Designing a nanobody against an oomycete phosphatase domain protein

The target is a phosphotyrosine protein phosphatase I domain-containing protein from Oomycota.

Target sequence: MVGVLFLCLGNICRSPAAEGVFKGLVARDGKMSAYDIDSCGTGGGASNWYKPNGFSYHEGDSADSRMKKEAKKRGYTLSSKSRPLTPEDLRRFDHIICMDSNNVRAVHEAATFWAPSTLRSPRPRSPS

Starting nanobody, numbered sequentially along its chain: QVQLVESGGGLVQAGGTLKLSCAASGSLSSANILAWYRQAPGKQRELVASILRSDDANYADSVKGRFTISKDNAENTLYLRMNSLKPEDTAVYYCKAERSVGLVIHLYWGQGTQVTVSS

In silico complex, binder last:
């Protein structure tokens, strides 16, 4: 199983669209069981999104309504809810597909911050 | 693709020393973060130590002062020197590399090497 995580700033436009399209293509090819597919964000503009007591703009929001409508016209359903990247994602996924260089930098900053953390994260290679 | 292969595990008496190696098939100097993780039976996998491209190293509290992470970019090898080993250190130890290529961040894992510390 190959883990693929799409990532943008807010997780309401670009990464939900990429997730929805990739899921649709994988489903069309009958390969859903070969992939673990999700999307997430890097805080939506919050500077503390990866820190204790931090927050992420848009968390819990559906994808942007204009994006959902356009995707539906093209045969794709966007059902994601916005969430920030977590330490568990860095163990669960094999590839993080960023949308711009700022996204890449934000992942690196978060991963660096989490590296000395005493917080323990499960390694779910869950078949469920 | 980067392949990571751990070695140097084994059975050791409490208080002993082991040195783990992680050989990489590609350049480690391009990795953003290199790390050692461990997973004991019935427990969740935990971070043990990490080293940044800048050579800044970080350690879990449970291993501080006993373990040392280092890397050799010329040999493409990551190391974990483990001193004053305790039975609680018994686990499978995994090497991990995080590497960015363009807008894609790749997360590579080794297959693990068993460390068993007898009392």
């Amino acid at each position: 199983m190959v883990g693929v995580l799409f990532l943008c700033l807010g997780n309401i436009c670009r990464s939900p669209a990429a997730e929805g399209v990739f899921k649709g293509l994988v489903a069309r090819d009958g390969k859903m069981s070969a992939y673990d597919i999700d999307s997430c964000g890097t805080g939506g503009g919050a500077s503390n999104w990866y820190k204790p007591n931090g927050f992420s703009y848009h968390e819990g929001d559906s994808a942007d309504s204009r994006m959902k409508k356009e995707a539906k016209k093209r045969g794709y359903t966007l059902s994601s809810k916005s969430r920030p990247l977590t330490p568990e994602d860095l163990r669960r996924f094999d590839h993080i597909i960023c949308m711009d260089s700022n996204n890449v930098r934000a992942v690196h900053e978060a991963a660096t911050f989490w590296a000395p953390s005493t917080l323990r994260s499960p390694r779910p290679r869950s078949p469920s | 693709q980067v392949q990571l292969v751990e070695s140097g595990g084994g059975l050791v008496q409490a208080g002993g020393t082991l040195k783990l190696s992680c050989a990489a098939s590609g350049s480690l100097s391009s990795a953003n973060i290199l790390a050692w993780y461990r997973q004991a039976p019935g427990k969740q996998r935990e971070l043990v130590a990490s080293i940044l491209r800048s050579d800044d190293a970080n350690y879990a509290d449970s291993v501080k002062g006993r373990f040392t992470i280092s890397k050799d970019n010329a040999e493409n090898t990551l190391y974990l020197r483990m001193n004053s080993l305790k039975p609680e250190d018994t686990a499978v130890y995994y090497c991990k590399a995080e590497r960015s290529v363009g807008l894609v961040i790749h997360l590579y894992w080794g297959q693990g090497t068993q460390v068993t510390v007898s009392s």

Every structure and every judgment of binding here comes from computed predictions, not measurements.

1. What do S50G in CDR2 and V104Y in CDR3 do to the starting nanobody? Prediction: Affinity is expected to fall sharply, so the start remains the running best. Binder Ser50 grazes target Ala115, whereas glycine has no lasting contact. Binder Tyr104 lies against Ile97 in a target strand, as valine does. The ring may be too bulky there, or glycine may loosen the backbone, but the contacts do not explain the drop.

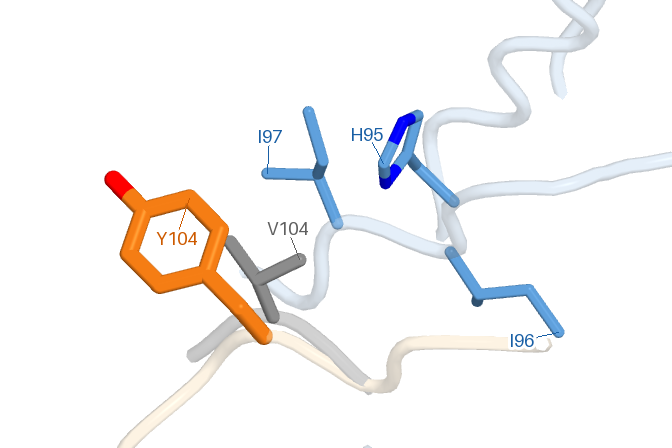
V104Y beside target His95, Ile96 and Ile97, with the old side chain gray, the new one orange and target residues blue. The close-ups each come from a single predicted structure, whose polar contacts are dashed; the text goes by what most predictions agree on, which may be fewer bonds.

2. How does the design fare with I33Y in CDR1 plus E98M and V104I in CDR3? Prediction: Computed affinity is about the same, and the edits are not kept. Binder residue 33 trades target Ala111 for Ala115. Met98 rests against target His108 and Ala111, which glutamate only brushes, and binder Ile104 retains target Ile97. The closer contact at 98 brings no net gain in this combination.

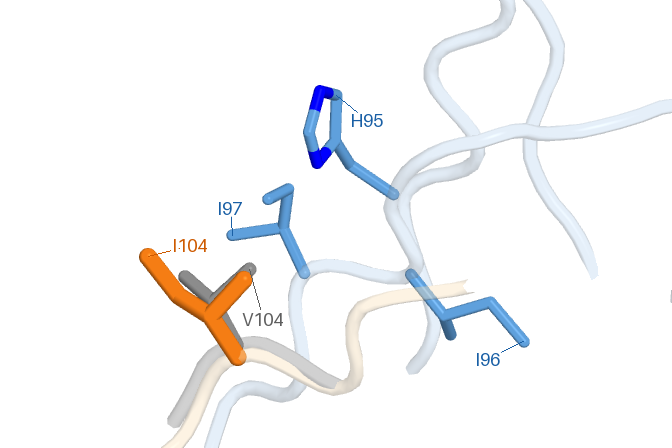
V104I near target His95, Ile96 and Ile97.

3. What follows from Y59L in CDR2 and I105P in CDR3? Prediction: The computed effect is strongly negative, and the running best stands. Before the edits, binder Tyr59 skims target Pro116, while Ile105 forms a backbone hydrogen bond with target Ile96 and nestles among target Cys98, Val104 and Val107. The variant cannot be placed reliably on the target. Proline lacks an amide hydrogen and fits strands poorly, so disrupted backbone pairing is a plausible cause.

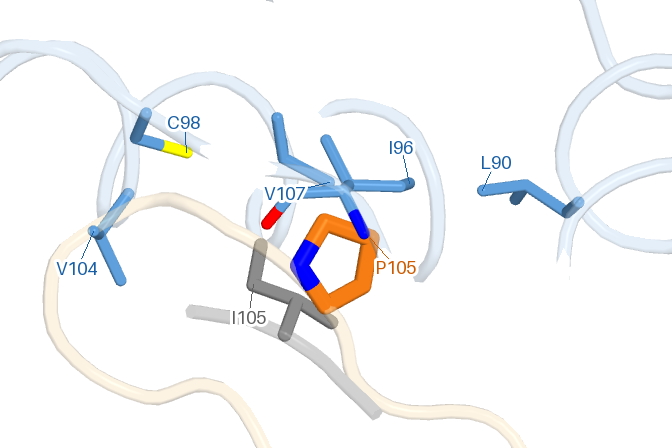
I105P laid onto the earlier design's pose, with target Ile96, Cys98, Val104 and Val107.

4. Where do E98F and S100I, both in CDR3, take the design? Prediction: It is expected to be a stronger binder and becomes the running best. Binder Glu98 and Ser100 make only glancing contact with a target helix. Phe98 now covers that helix's Val107, His108 and Ala111, and Ile100 meets its Val104 and His108, although binder Ile105 loses target Val104. Nonpolar side chains probably suit this largely hydrophobic face, but neither edit can be credited alone.

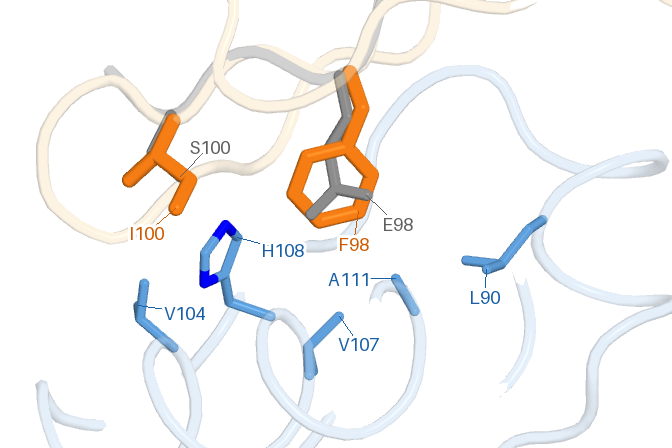
E98F and S100I with target Val104, Val107, His108 and Ala111.

5. What happens when A57H in CDR2 accompanies F98Q in CDR3? Prediction: The pair is predicted to diminish binding and is set aside. Binder His57 just reaches target Leu119, where alanine has no stable partner. Gln98 gives up the ring's contact with target Val107 and only grazes His108 and Ala111. Poorer coverage of the helix by a polar side chain is the likely cost.

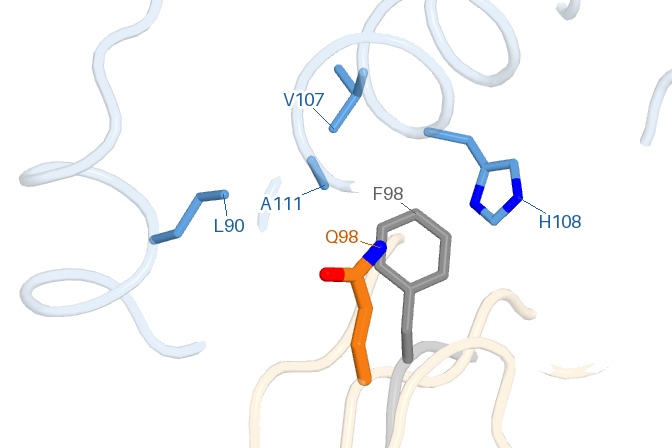
F98Q among target Leu90, Val107, His108 and Ala111.

6. How do N58Y in CDR2 and I100A in CDR3 compare with the running best? Prediction: Modelled affinity holds roughly level, and neither edit is carried forward. Binder Tyr58 adds target Ala115 to asparagine's contact with Pro116. Ala100 loses target His108 and scarcely reaches target Val104, which binder Ile105 picks up again. These gains and losses may cancel.

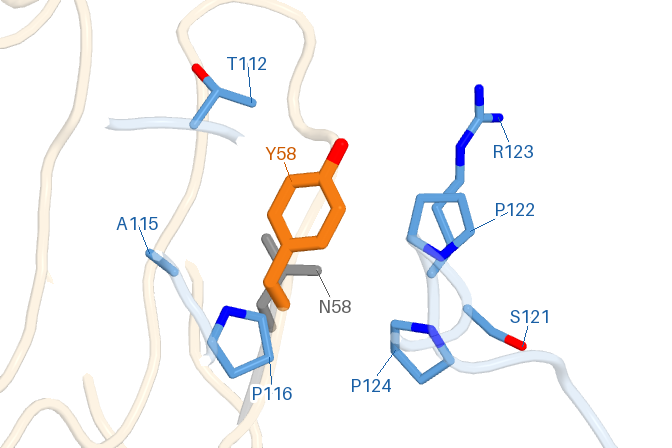
N58Y with target Thr112, Ala115 and Pro116.

7. What is the effect of N58P in CDR2 together with F98W in CDR3? Prediction: The computed effect is negative, leaving design 4 as the running best. Binder Pro58 meets target Ala115 as well as Pro116, and Trp98 adds target Leu90 to phenylalanine's partners. However, binder Ile33 loses target Ala111, and Ile100 loses target His108. The larger ring may displace its neighbors, or proline may strain CDR2.

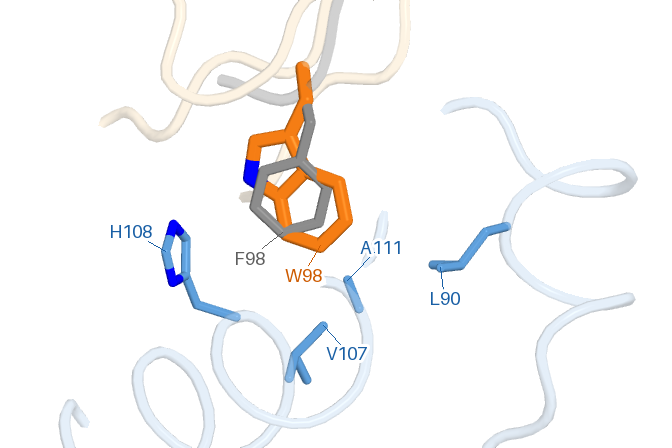
F98W beside target Leu90, Val107, His108 and Ala111.

8. What comes of D55G and N58S in CDR2 with K96N in CDR3? Prediction: Modelled affinity rises, and all three edits join the running best. Binder residue 55 has no consistent contact before or after, and Ser58 sits against target Pro116 as asparagine does. Asn96 gives up lysine's hydrogen bond to the backbone of target Leu90 and finds no replacement. That bond appears dispensable, but these contacts leave the gain unexplained.

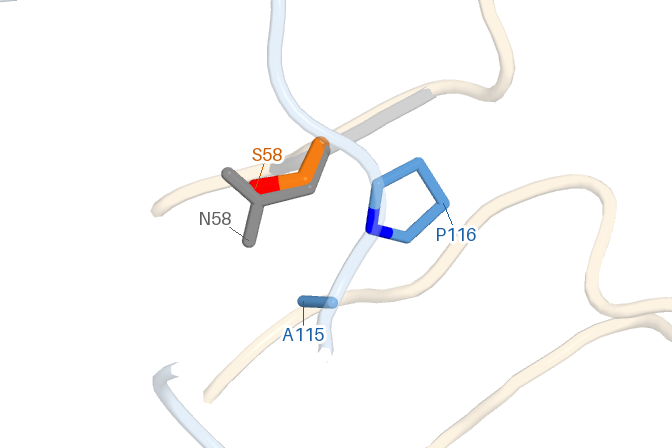
N58S near target Ala115 and Pro116, with the old binder laid onto the new pose.

9. How does the nanobody respond to S50E in CDR2 and V104A in CDR3? Prediction: It is expected to be a weaker binder, so both edits are dropped. Binder Ser50 lightly touches target Ala115 and Pro116. Glu50 presses on Ala115, while framework Leu47 loses Pro116. Binder Ala104, like valine, only skims the target strand. A charge beside this nonpolar loop may be unfavorable, and alanine may support the CDR3 strand less well.

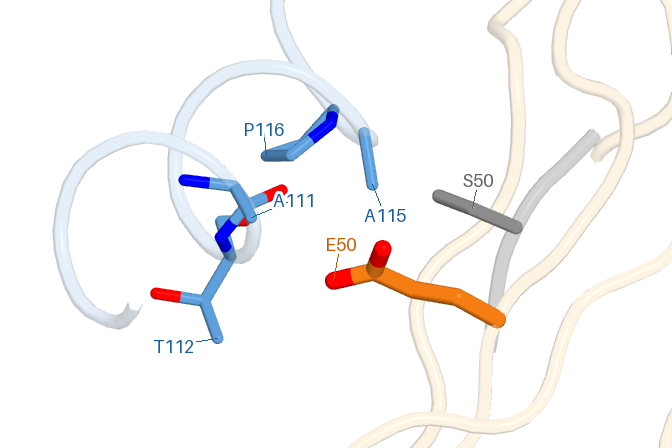
S50E with target Ala111, Thr112, Ala115 and Pro116.

10. What about D56T in CDR2 combined with V104I in CDR3? Prediction: The computed effect is neutral, and design 8 remains the running best. Neither aspartate nor threonine at binder position 56 holds a target contact. Binder Ile104 leans on target Ile97, whereas valine brushes His95 and Ile96. As in design 2, isoleucine seems tolerated, perhaps because it shares valine's branched, strand-favoring shape.

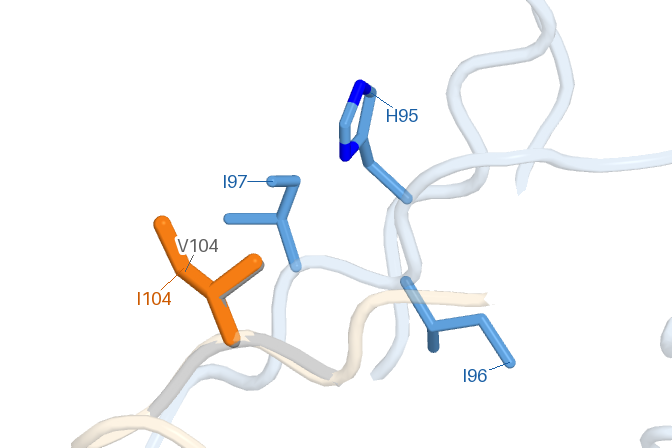
V104I alongside target His95, Ile96 and Ile97.

11. What results from I33V in CDR1, Y59F in CDR2 and L103K in CDR3? Prediction: They are predicted to diminish binding greatly and are not kept. Binder Val33 loses isoleucine's contact with target Ala111 and merely grazes His108. Phe59 keeps tyrosine's faint contacts with target Pro116 and Ser117. Lys103 preserves leucine's backbone bond to target Cys98 and its contacts with Cys98 and Asp100, and adds target Val104. No salt bridge to Asp100 appears, so the cost may lie in an unpaired charge, the shorter residue 33, or both.

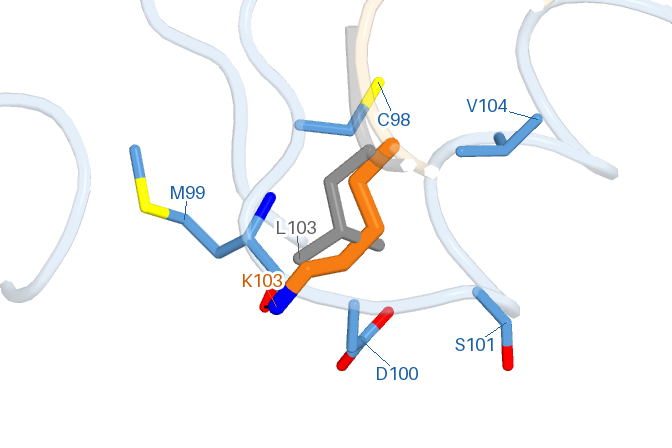
L103K near target Cys98, Asp100 and Val104.

12. How do D56E in CDR2 and I100F in CDR3 affect the design? Prediction: Computed affinity falls steeply, and the running best is unchanged. Binder Glu56 gains a salt bridge with target Arg120 that aspartate lacks, and Phe100 keeps isoleucine's partners, target Val104 and His108. Elsewhere, binder Phe98 exchanges target Val107 and His108 for Leu90, Ile105 gains side-chain contact with target Ile96, and Leu52 loses target Thr112. A second ring may crowd Phe98 away from the helix, outweighing any benefit of the salt bridge.

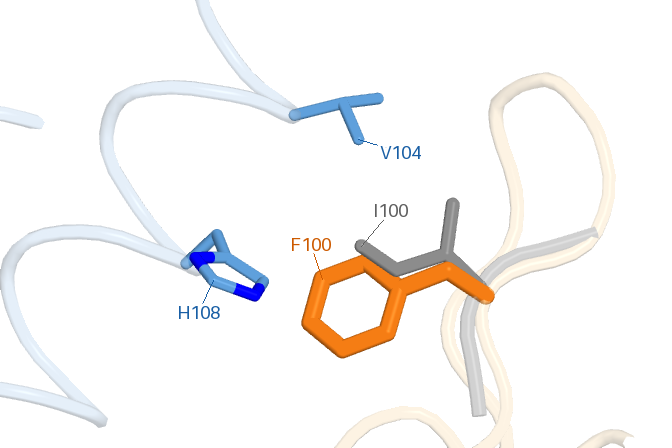
I100F beside target Val104 and His108.

13. What do the CDR3 edits V104T and L107S bring? Prediction: This design is expected to be a much weaker binder and is discarded. Binder Thr104, like valine, has only slight contact with the target strand. Ser107 keeps the backbone bond and contact with target Asp94 but loses leucine's hold on target Leu90 and Ile96. Binder Phe98 also loses target His108. Backbone pairing probably needs hydrophobic support here, though threonine may share the blame.

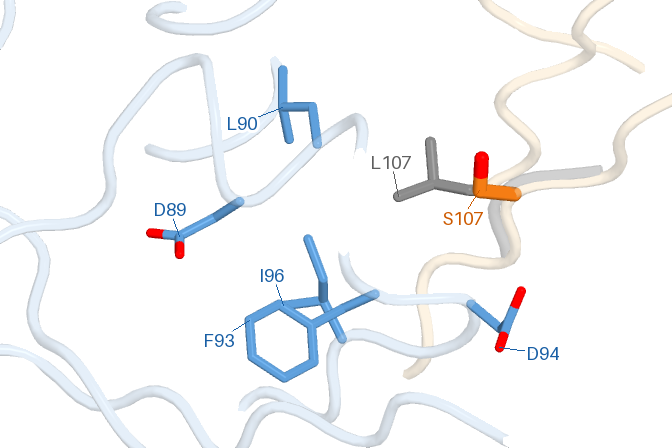
L107S with target Leu90, Asp94 and Ile96.

14. Where does L52Y in CDR2 lead when joined by I100Y and I105V in CDR3? Prediction: The modelled effect is strongly negative, so design 8 stays. In that design, binder Leu52 contacts target Thr112, Ile100 meets target Val104 and His108, and Ile105 touches target Val107 while bonding to the backbone of Ile96. The variant has no trustworthy modelled placement. The tyrosines could crowd the helix and valine could leave a gap, but no contacts confirm either idea.

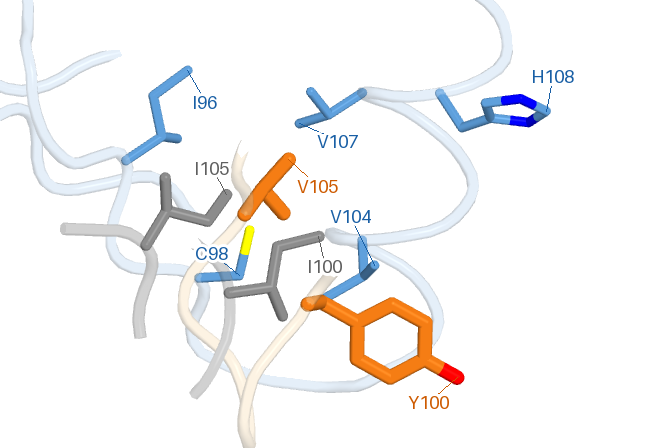
I105V and I100Y laid onto the earlier design's pose, with target Ile96, Val104, Val107 and His108.

15. What is expected of G102W and I105L, both in CDR3? Prediction: Modelled affinity falls a long way, and neither edit is retained. Despite its size, binder Trp102 only brushes target Val104, as glycine does. Leu105 keeps the backbone bond to target Ile96 and the contact with Val107, and now also rests against Ile96. Meanwhile, binder Phe98 loses target Val107, and Leu47 loses target Pro116. Leucine's different branching may disturb the fit, or the loop may need glycine's flexibility.

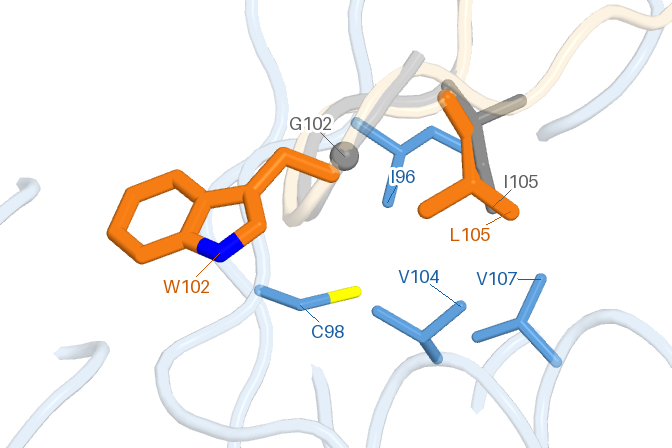
I105L and G102W with target Ile96, Cys98, Val104 and Val107.

16. How do A57G and S58Y in CDR2 fare with I100F in CDR3? Prediction: The set is predicted to diminish binding severely, and the running best holds. Binder Gly57 loses alanine's faint contact with target Arg120, while Tyr58 retains target Pro116. Phe100 still meets target Val104 and His108, but binder Phe98 again swaps target Val107 and His108 for Leu90, and Ile105 again settles against target Ile96. Design 12 shows the same shift with different accompanying edits, which points to I100F as its likely cause.

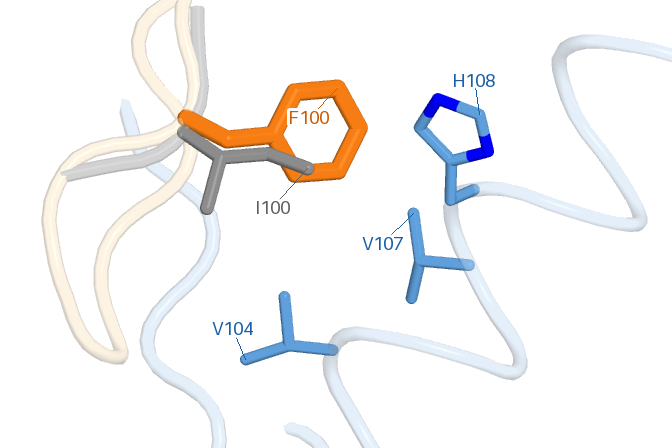
I100F near target Val104, Val107 and His108.

The best design overall is design 8, which carries D55G, N58S, K96N, E98F and S100I. It is expected to be a much stronger binder than the start, and its interface is modelled with confidence.

Final sequence: QVQLVESGGGLVQAGGTLKLSCAASGSLSSANILAWYRQAPGKQRELVASILRSGDASYADSVKGRFTISKDNAENTLYLRMNSLKPEDTAVYYCNAFRIVGLVIHLYWGQGTQVTVSS

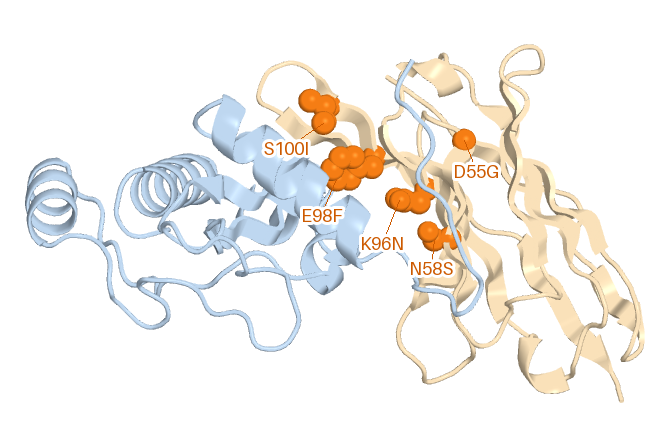
The whole final complex, with the target pale blue, the binder pale orange and side chains that differ from the start as orange spheres.

What does this target want from a binder? The predictions favor a CDR3 that runs along the target's strand, with binder Leu103, Ile105 and Leu107 making backbone hydrogen bonds to target Cys98, Ile96 and Asp94, respectively. They favor keeping these aliphatic side chains, since every design replacing one has much lower predicted affinity, though always alongside other edits. Binder position 104 accepts valine or isoleucine, and His106 hydrogen-bonds to target His95.

Against the target helix, the predictions favor nonpolar side chains of fitting size: phenylalanine at binder position 98 and isoleucine at 100, where alanine is also tolerated in one combination. Binder Asn32, Ile33 and Leu52 complete the helix contacts. Around them, binder Leu47 and Ser58 meet target Pro116, and framework Tyr37, Arg45 and Trp109 engage target Arg91.

The clearest things to avoid are an aromatic ring at binder position 100 beside Phe98 and replacement of Ile105. With less certainty, the predictions also disfavor glutamine or tryptophan at 98, a charge at 50 or 103, and serine at 107. An added contact, even a salt bridge, is not expected to help when the existing hydrophobic fit is lost along with it.